What Makes a Minibinder Fit the K74 Face of a Cofactor-Biosynthesis Domain

The surface in question runs along one stretch of the target, from the loop at S71 and M72 into the helix that carries K74, M77, I78, D81 and K82. Beside it lies a strand with I88 and I89, which leads to V90 and E91. Histidines H18 and H51 and lysine K53 sit at one edge, and acids E101 and E109 at another. It is a greasy center ringed by charge. The target is the dinitrogenase iron-molybdenum cofactor biosynthesis domain-containing protein from Thermotogae.

Target sequence: MMKIAFGTKDGVHLNDEHFGHSELYVVYEYDGENFKKVEEIKNPYAETHMHAKVEEILEFLGHCKVWVGLSMGKGSMIKLDKLGYKPIIVESETVEDAMEELRFILAGEVEE

The binder was an 81-residue minibinder. Its helices 1, 2 and 3 all met this surface, as did the loop between the first two.

Starting template: QEAVSEDMSLEELKKRFIDILVEMYASEDPDSVTVTRNEFKVLRLLRKKMGGNLADLKEAFKEANKDEVDKRVAEKRAAKQ

Co-folded model of the target and the binder:
């Protein structure tokens, strides 16, 4: 069972700016077949001028090993990978469509 | 226009990874330079083929390609001024 955090504008549409600028992070549990929504977390840094840094996001998403968005910084990507997190960039604009896209991405990594 | 695919050669993935590194090192804040979908595929596939983590690969490639990377970084920074 893995926990997947989606960076969203409103719980439905993925944030199209830097992942750390998301308004609301939505967390799903994925067992390899089904997604179950388990959490919504308002970004405590949403009011800042700058996007939240990886260290700041980890304060509230550290329990989610998979982070999914439309846009992330190159520095964030490298740092997350080193820390054992799985950052994923999708093409889908909604959480629902991104979950379907993730089935293929995550299945491909298992079969590697 | 070259889409990144599972059968892309390791040599081409390495070249594209060097391009990504140049963008990161040329930026005052590499986290403000976002990852495109194709760049994400390069990072994922290169990590898969070479093993280890991206941070170690970044350091190894920077050192192995130091002259090229430093030169291109300097050129990019000069063009931004």

Nothing here was measured: the structures were modelled, and binding was predicted by scoring those modelled interfaces.

1. The first mutant carried R37K + E39D, both in helix 2. R37 had packed on I89 and E91 and formed salt bridges with E91 and E101, while E39 had paired with K74. What was modelled here appeared to impair binding, by a plain margin, so the template stayed. K37 kept only the E101 salt bridge, though its side chain gained a hydrogen bond to the backbone of I89. D39 still paired with K74. Lysine's narrower charged group may have served the two acids less well.

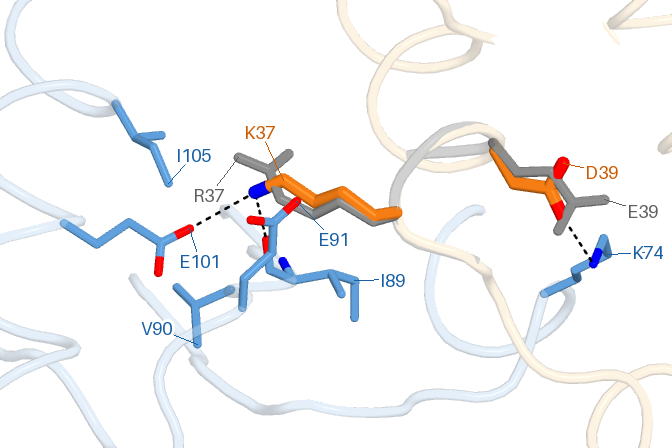
Close-up of R37K + E39D, with the old side chains in gray, the new ones in orange, and target residues including K74, I89, E91 and E101 in blue. Dashes in these pictures mark polar contacts in a single prediction; the discussion ignores those that don't recur across predictions.

2. Next came D29G + V33E, in the loop between helices 1 and 2. D29 had formed a salt bridge with K53; V33 had packed on K74 and shared a backbone-to-backbone hydrogen bond with it. With both engineered in, the target was predicted to find the binder a much looser partner. The template was kept. The model gave no reliable placement for either new residue. Glycine has no charge to offer K53, which may be part of the loss.

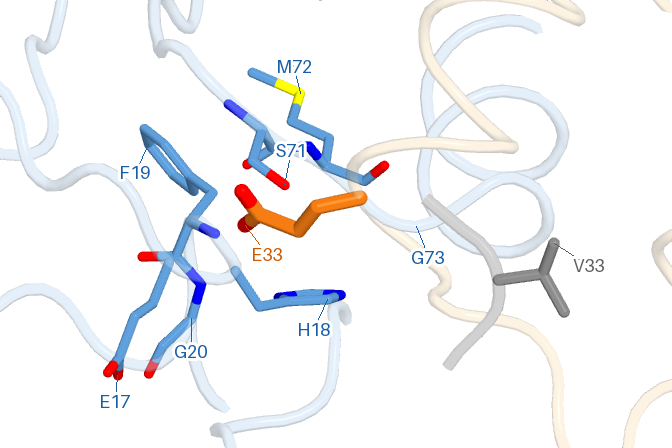
Close-up of V33E, laid onto the earlier design's pose, near the target's H18, S71, M72 and G73.

3. R37H + E39R returned to helix 2, where R37 had held E91 and E101 and E39 had held K74. If tested, this mutant was expected to come out far behind the template, which therefore stood. Neither replacement settled into a trustworthy position. The likeliest fault was E39R, which set a positive charge where a negative one had faced the target's lysine.

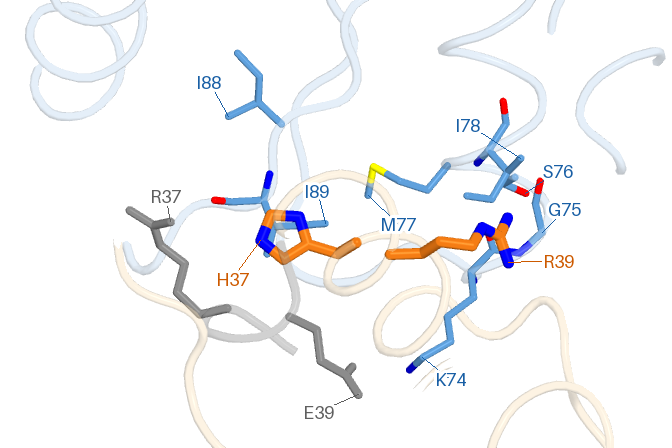
Close-up of R37H + E39R, laid onto the earlier design's pose, with the target's K74, M77, I88 and I89.

4. I20M + F40M changed two greasy residues. I20, in helix 1, had packed on K74; F40, in helix 2, had packed on M77, I88 and I89. The mutant was thought to leave the binder far less able to bind the target, and it was dropped. M20 still lay against K74, but M40 lost I88, and the binder's E23 lost its packing on K74. Methionine lacks phenylalanine's flat ring, and may have filled the greasy center less well.

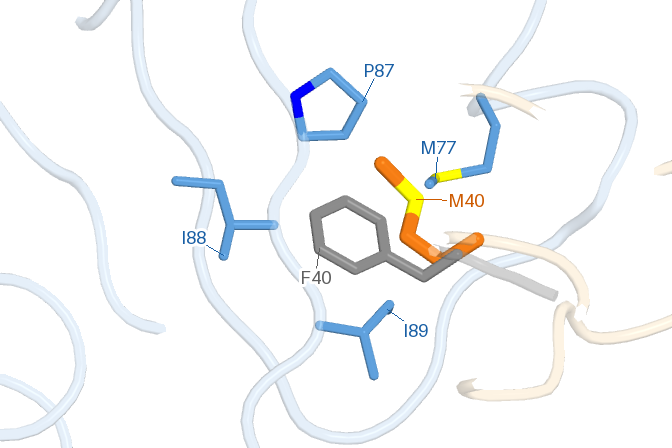
Close-up of F40M with the target's M77, P87, I88 and I89.

5. R44E + L54N paired helix 2 with helix 3. R44 had only brushed E109, while L54 had packed on I78 and D81 and made a hydrogen bond to D81 through its backbone. What was modelled appeared to impair binding severely, and the template did not change. No dependable contacts emerged at either position. R44E put an acid near the target's own E109, where like charges would repel.

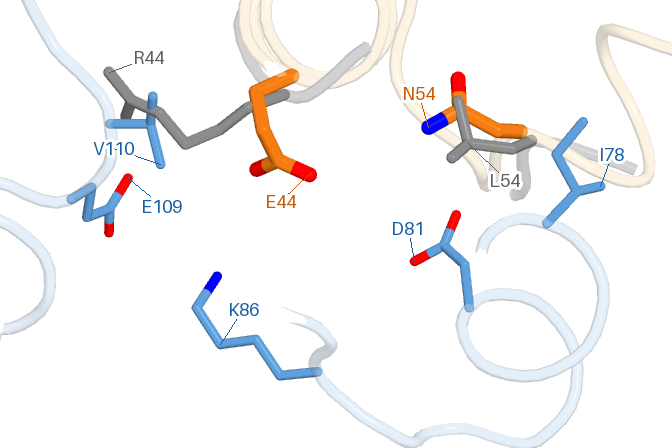
Close-up of R44E + L54N with the target's I78, D81, K86 and E109.

6. I20Q + L43M came next. I20 had packed on K74 from helix 1, and L43, in helix 2, had made only faint contact with M77. With these replacements, the target was predicted to find the binder an unchanged partner, and the template was retained. Q20 still lay along K74, and M43 now packed on M77. R44 gained a salt bridge with E109, while E23 lost its packing on K74. Glutamine's carbon chain could plausibly still cover a lysine.

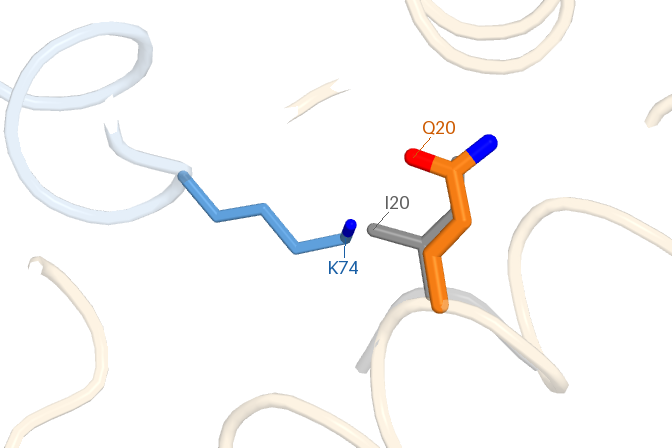
Close-up of I20Q with the target's K74.

7. R37H + A55L replaced the arginine that had faced I89, E91 and E101, and a helix 3 alanine that had packed on K82. If tested, the mutant was expected to come out level with the template, and neither replacement was carried forward. H37 packed on V90 and E91 without any salt bridge. L55 touched I78 as well as K82, and P30 gained a backbone-to-backbone hydrogen bond with G75. Leucine's added greasy surface may have offset the lost charge pairs.

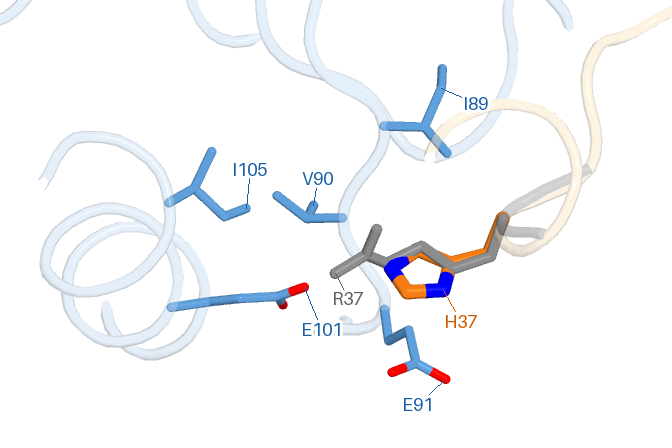
Close-up of R37H with the target's I89, V90, E91 and E101.

8. P30Q + L54A + A55F spanned the loop and helix 3. P30 had made slight contact with K74 and G75, L54 had covered I78 and D81, and A55 had packed on K82. This mutant was thought to leave the binder far less able to bind, so the template held. None of the three new residues could be placed with confidence. Alanine is much smaller than leucine, and probably left I78 less covered.

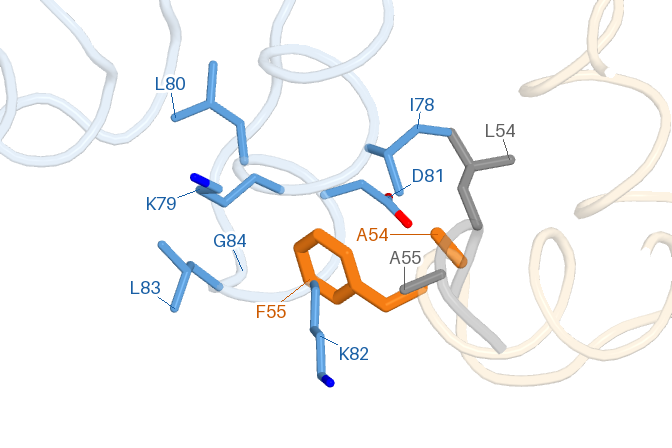
Close-up of L54A + A55F, laid onto the earlier design's pose, with the target's I78, D81 and K82.

9. D31Y + R37Y + A55V followed. D31, in the loop, had hydrogen-bonded to H18 and S76 and packed on H51; R37 had held E91 and E101; A55 had packed on K82. What was modelled appeared to impair binding badly, and all three were discarded. Y37 packed on I89, V90 and E91, V55 reached I78 and K82, R44 paired with E109, and K58 packed on I78. Yet Y31 only grazed its neighbors. Bulky, uncharged tyrosine was probably a poor stand-in for aspartate.

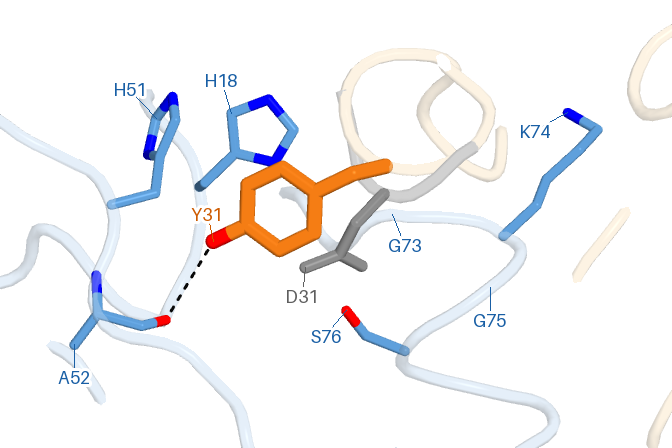
Close-up of D31Y with the target's H18, H51, G73 and S76.

10. E23Q + V35Q touched helix 1 and the loop. E23 had packed on K74 and formed a salt bridge with it. V35 had packed on K74 and M77 and shared a backbone-to-backbone hydrogen bond with M72. With both in place, the target was predicted to find the binder a far looser partner; the template remained. The model was unsure where either glutamine would sit. Neutral glutamine cannot form a salt bridge with K74, a likely contributor.

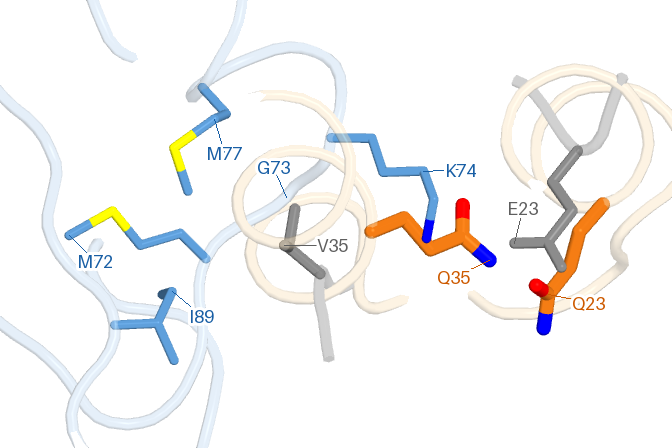
Close-up of E23Q + V35Q, laid onto the earlier design's pose, with the target's M72, K74 and M77.

11. E39D + L43F stayed within helix 2, where E39 had paired with K74 and L43 had barely met M77. If tested, the mutant was expected to come out plainly behind the template, which was kept. D39 preserved the salt bridge and F43 packed on M77. V35 also gained I89 and R44 gained E109, while E23 lost its packing on K74. These contacts do not really explain the drop.

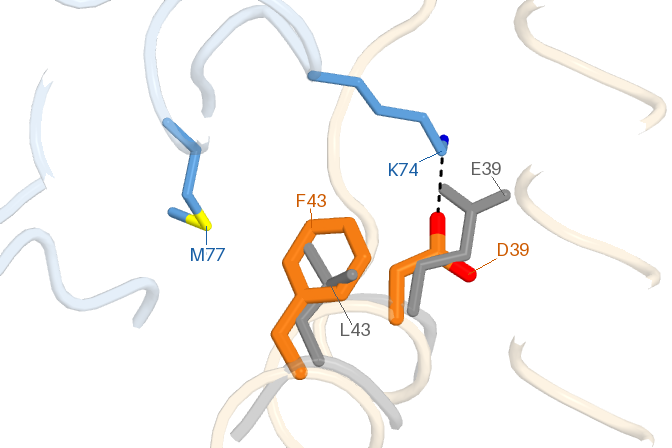
Close-up of E39D + L43F with the target's K74 and M77.

12. R37H + K41L was also confined to helix 2. R37 had packed on I89 and E91 and paired with E91 and E101; K41 had no steady contact with the target. This mutant was thought to leave the binder better able to bind, and both replacements entered the template. H37 packed on V90 and E91, L41 still touched nothing steadily, P30 bonded to G75 backbone to backbone, and R44 paired with E109. Those two gains may have helped, but the share owed to each replacement is unknown.

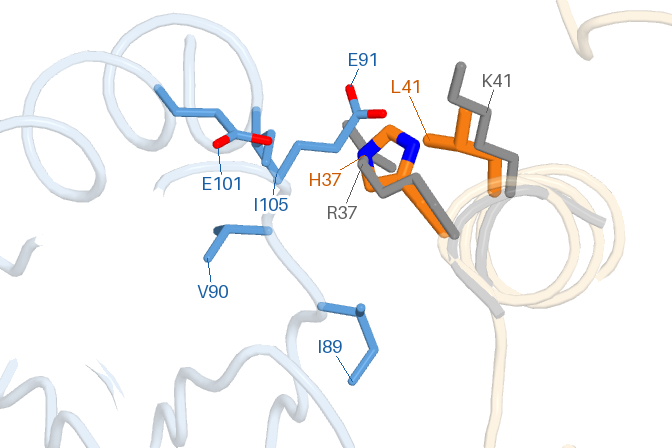
Close-up of R37H + K41L with the target's I89, V90, E91 and E101.

13. On the new template, D31T + T34I + L54N was tried. D31's side chain now hydrogen-bonded to H51 and S76. T34 had packed on M72 and bonded to K74 through its backbone, and L54 had packed on I78 and D81. What was modelled appeared to impair binding greatly, and the template was unaltered. No firm placement came out for any of the three. Polar asparagine was probably a poor replacement for leucine against I78.

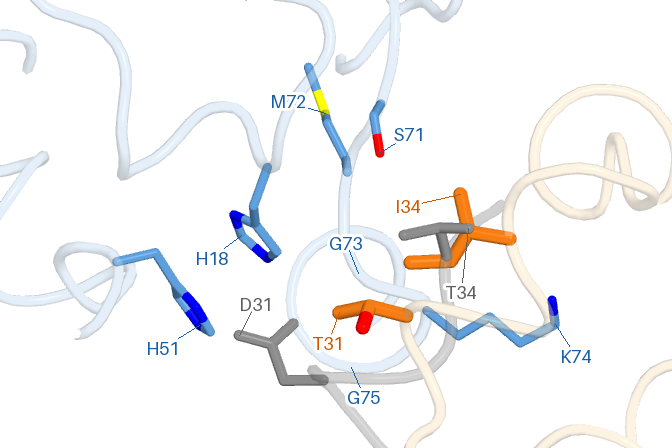
Close-up of D31T + T34I, laid onto the earlier design's pose, with the target's H51, M72, K74 and G75.

14. D31N + E39D + L43M came next, changing the aspartate that held H51 and S76, the glutamate paired with K74, and the leucine lying near M77. With all three, the target was predicted to find the binder a looser partner, by a plain margin, and none was kept. D39 held its salt bridge and M43 packed on M77, but N31 made only weak contact with H18, G73 and S76. Losing aspartate's charge may have loosened that corner.

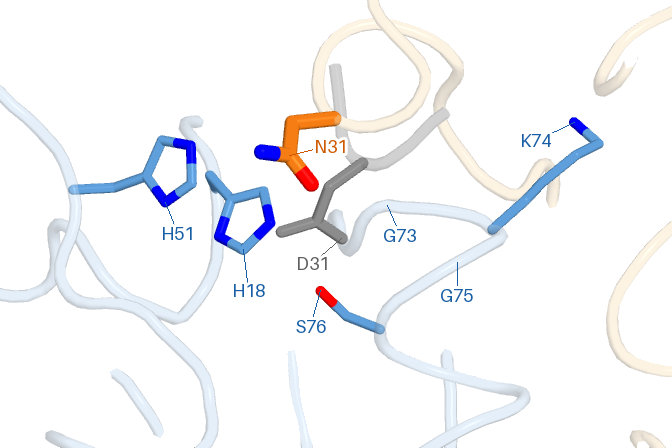
Close-up of D31N with the target's H18, H51, G73 and S76.

15. E23H + P30Q + D31S altered the helix 1 acid paired with K74, the proline bonded to G75 through its backbone, and the aspartate that held H51 and S76. If tested, this mutant was expected to come out far behind the template, and it went no further. The new residues had no reliable pose. Histidine brings no negative charge to hold K74, which probably hurt.

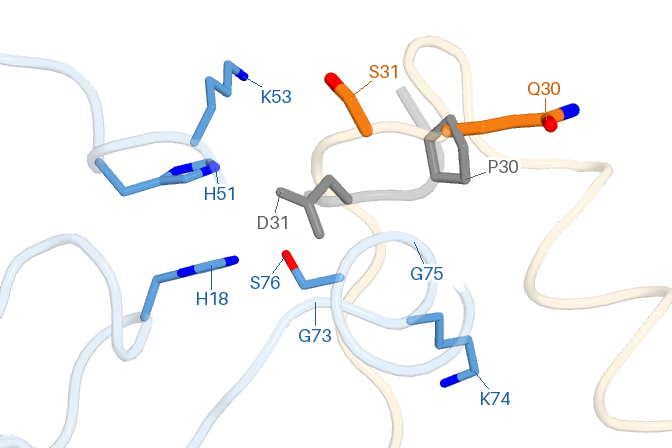
Close-up of P30Q + D31S, laid onto the earlier design's pose, with the target's H51, K74, G75 and S76.

16. E39W + R47E changed two charged residues of helix 2. E39 had paired with K74, and R47 had packed on D81 and formed a salt bridge with it. The mutant was thought to leave the binder far less able to bind, and the template survived intact. Neither side chain found a clear position. R47E set one acid against another at D81, so repulsion is a fair inference.

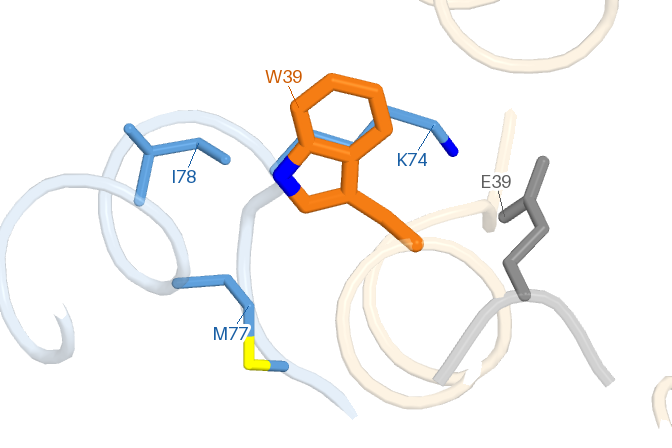
Close-up of E39W, laid onto the earlier design's pose, with the target's K74, M77 and I78.

17. H37T + N53K replaced the histidine that packed on V90 and E91, and an asparagine before helix 3 that packed on K82. What was modelled appeared to impair binding heavily, and H37 and N53 stayed. T37 kept E91, with a hydrogen bond, but lost V90. K53's side chain hydrogen-bonded to the backbone of D81. Threonine is smaller than histidine and probably covered less of the surface.

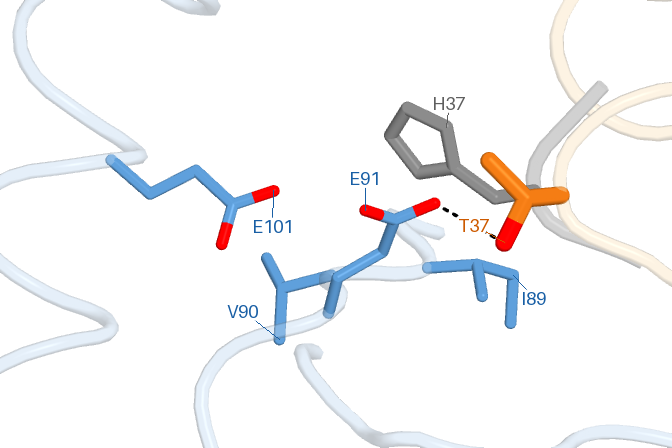
Close-up of H37T with the target's I89, V90, E91 and E101.

18. H37F + R44P kept to helix 2. H37 had packed on V90 and E91; R44 had a salt bridge with E109, despite lying close to the like-charged K86. With both engineered in, the target was predicted to find the binder a much looser partner, and the template was left alone. The model could not fix either residue in place. Proline fits poorly within a helix and carries no charge for E109, so R44P is a plausible culprit.

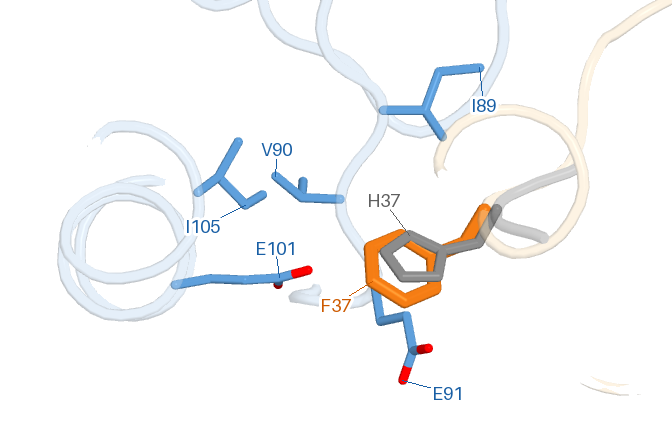
Close-up of H37F with the target's I89, V90, E91 and E101.

19. M8T + S32E + N53T came last. M8 and S32, both in loops, had no steady contact with the target, while N53 had packed on K82. If tested, this mutant was expected to come out ahead of the template, and all three replacements were adopted. E32 hydrogen-bonded to H51, T53 only skimmed D81, T8 touched nothing steadily, and H37 gained packing on I89. The longer, acidic E32 may have helped by reaching H51, though no mutant tested it alone.

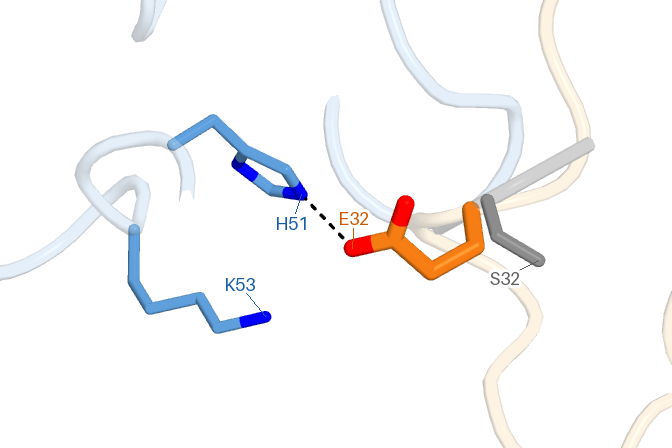
Close-up of S32E with the target's H51 and K53.

That last mutant was the best design overall, predicted to bind better than the starting one. It carried M8T + S32E + R37H + K41L + N53T.

Final design: QEAVSEDTSLEELKKRFIDILVEMYASEDPDEVTVTHNEFLVLRLLRKKMGGTLADLKEAFKEANKDEVDKRVAEKRAAKQ

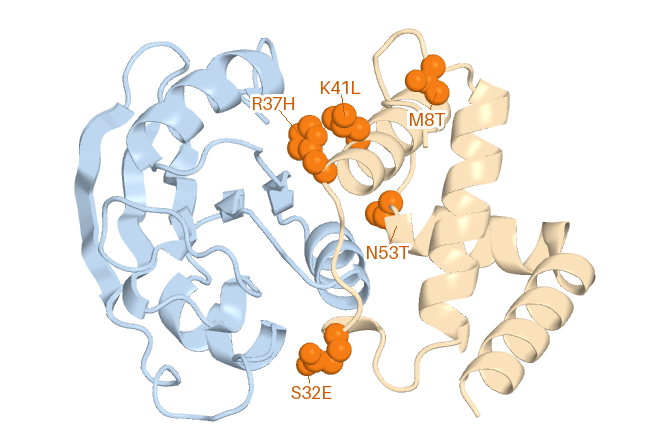
The whole final complex, with the target in pale blue, the binder in pale orange, and the side chains that differ from the start as orange spheres.

What did this target seem to want? At its greasy center, the predictions favored F40 against M77, I88 and I89, and L54 against I78. Every mutant that replaced either one fell far behind, though always with other changes aboard. V33 and V35, which join backbone bonding to greasy packing, also looked worth keeping.

Around that center, they favored opposite charges: E23 and E39 for K74, R47 for D81, and R44 near E109. Reversing a charge at 39, 44 or 47 went with large predicted losses. Even E39D, which kept its salt bridge, appeared only in mutants that ranked worse. D31 belonged at the H51 and S76 corner, since tyrosine, threonine, asparagine and serine all came in losing combinations. E32 looked promising beside it.

Some positions gave more room. Histidine at 37 appeared in both advances, although it also sat in one poor mutant beside E39R; lysine, tyrosine, threonine and phenylalanine there came only in losing company. I20Q and L43M together cost nothing, and A55L was tolerated alongside R37H, whereas valine and phenylalanine at 55 appeared only in failures. The predictions advised against polar residues in the greasy center, like charges facing each other, and proline within helix 2. Since nearly every lesson came from combined replacements, each would be worth testing alone.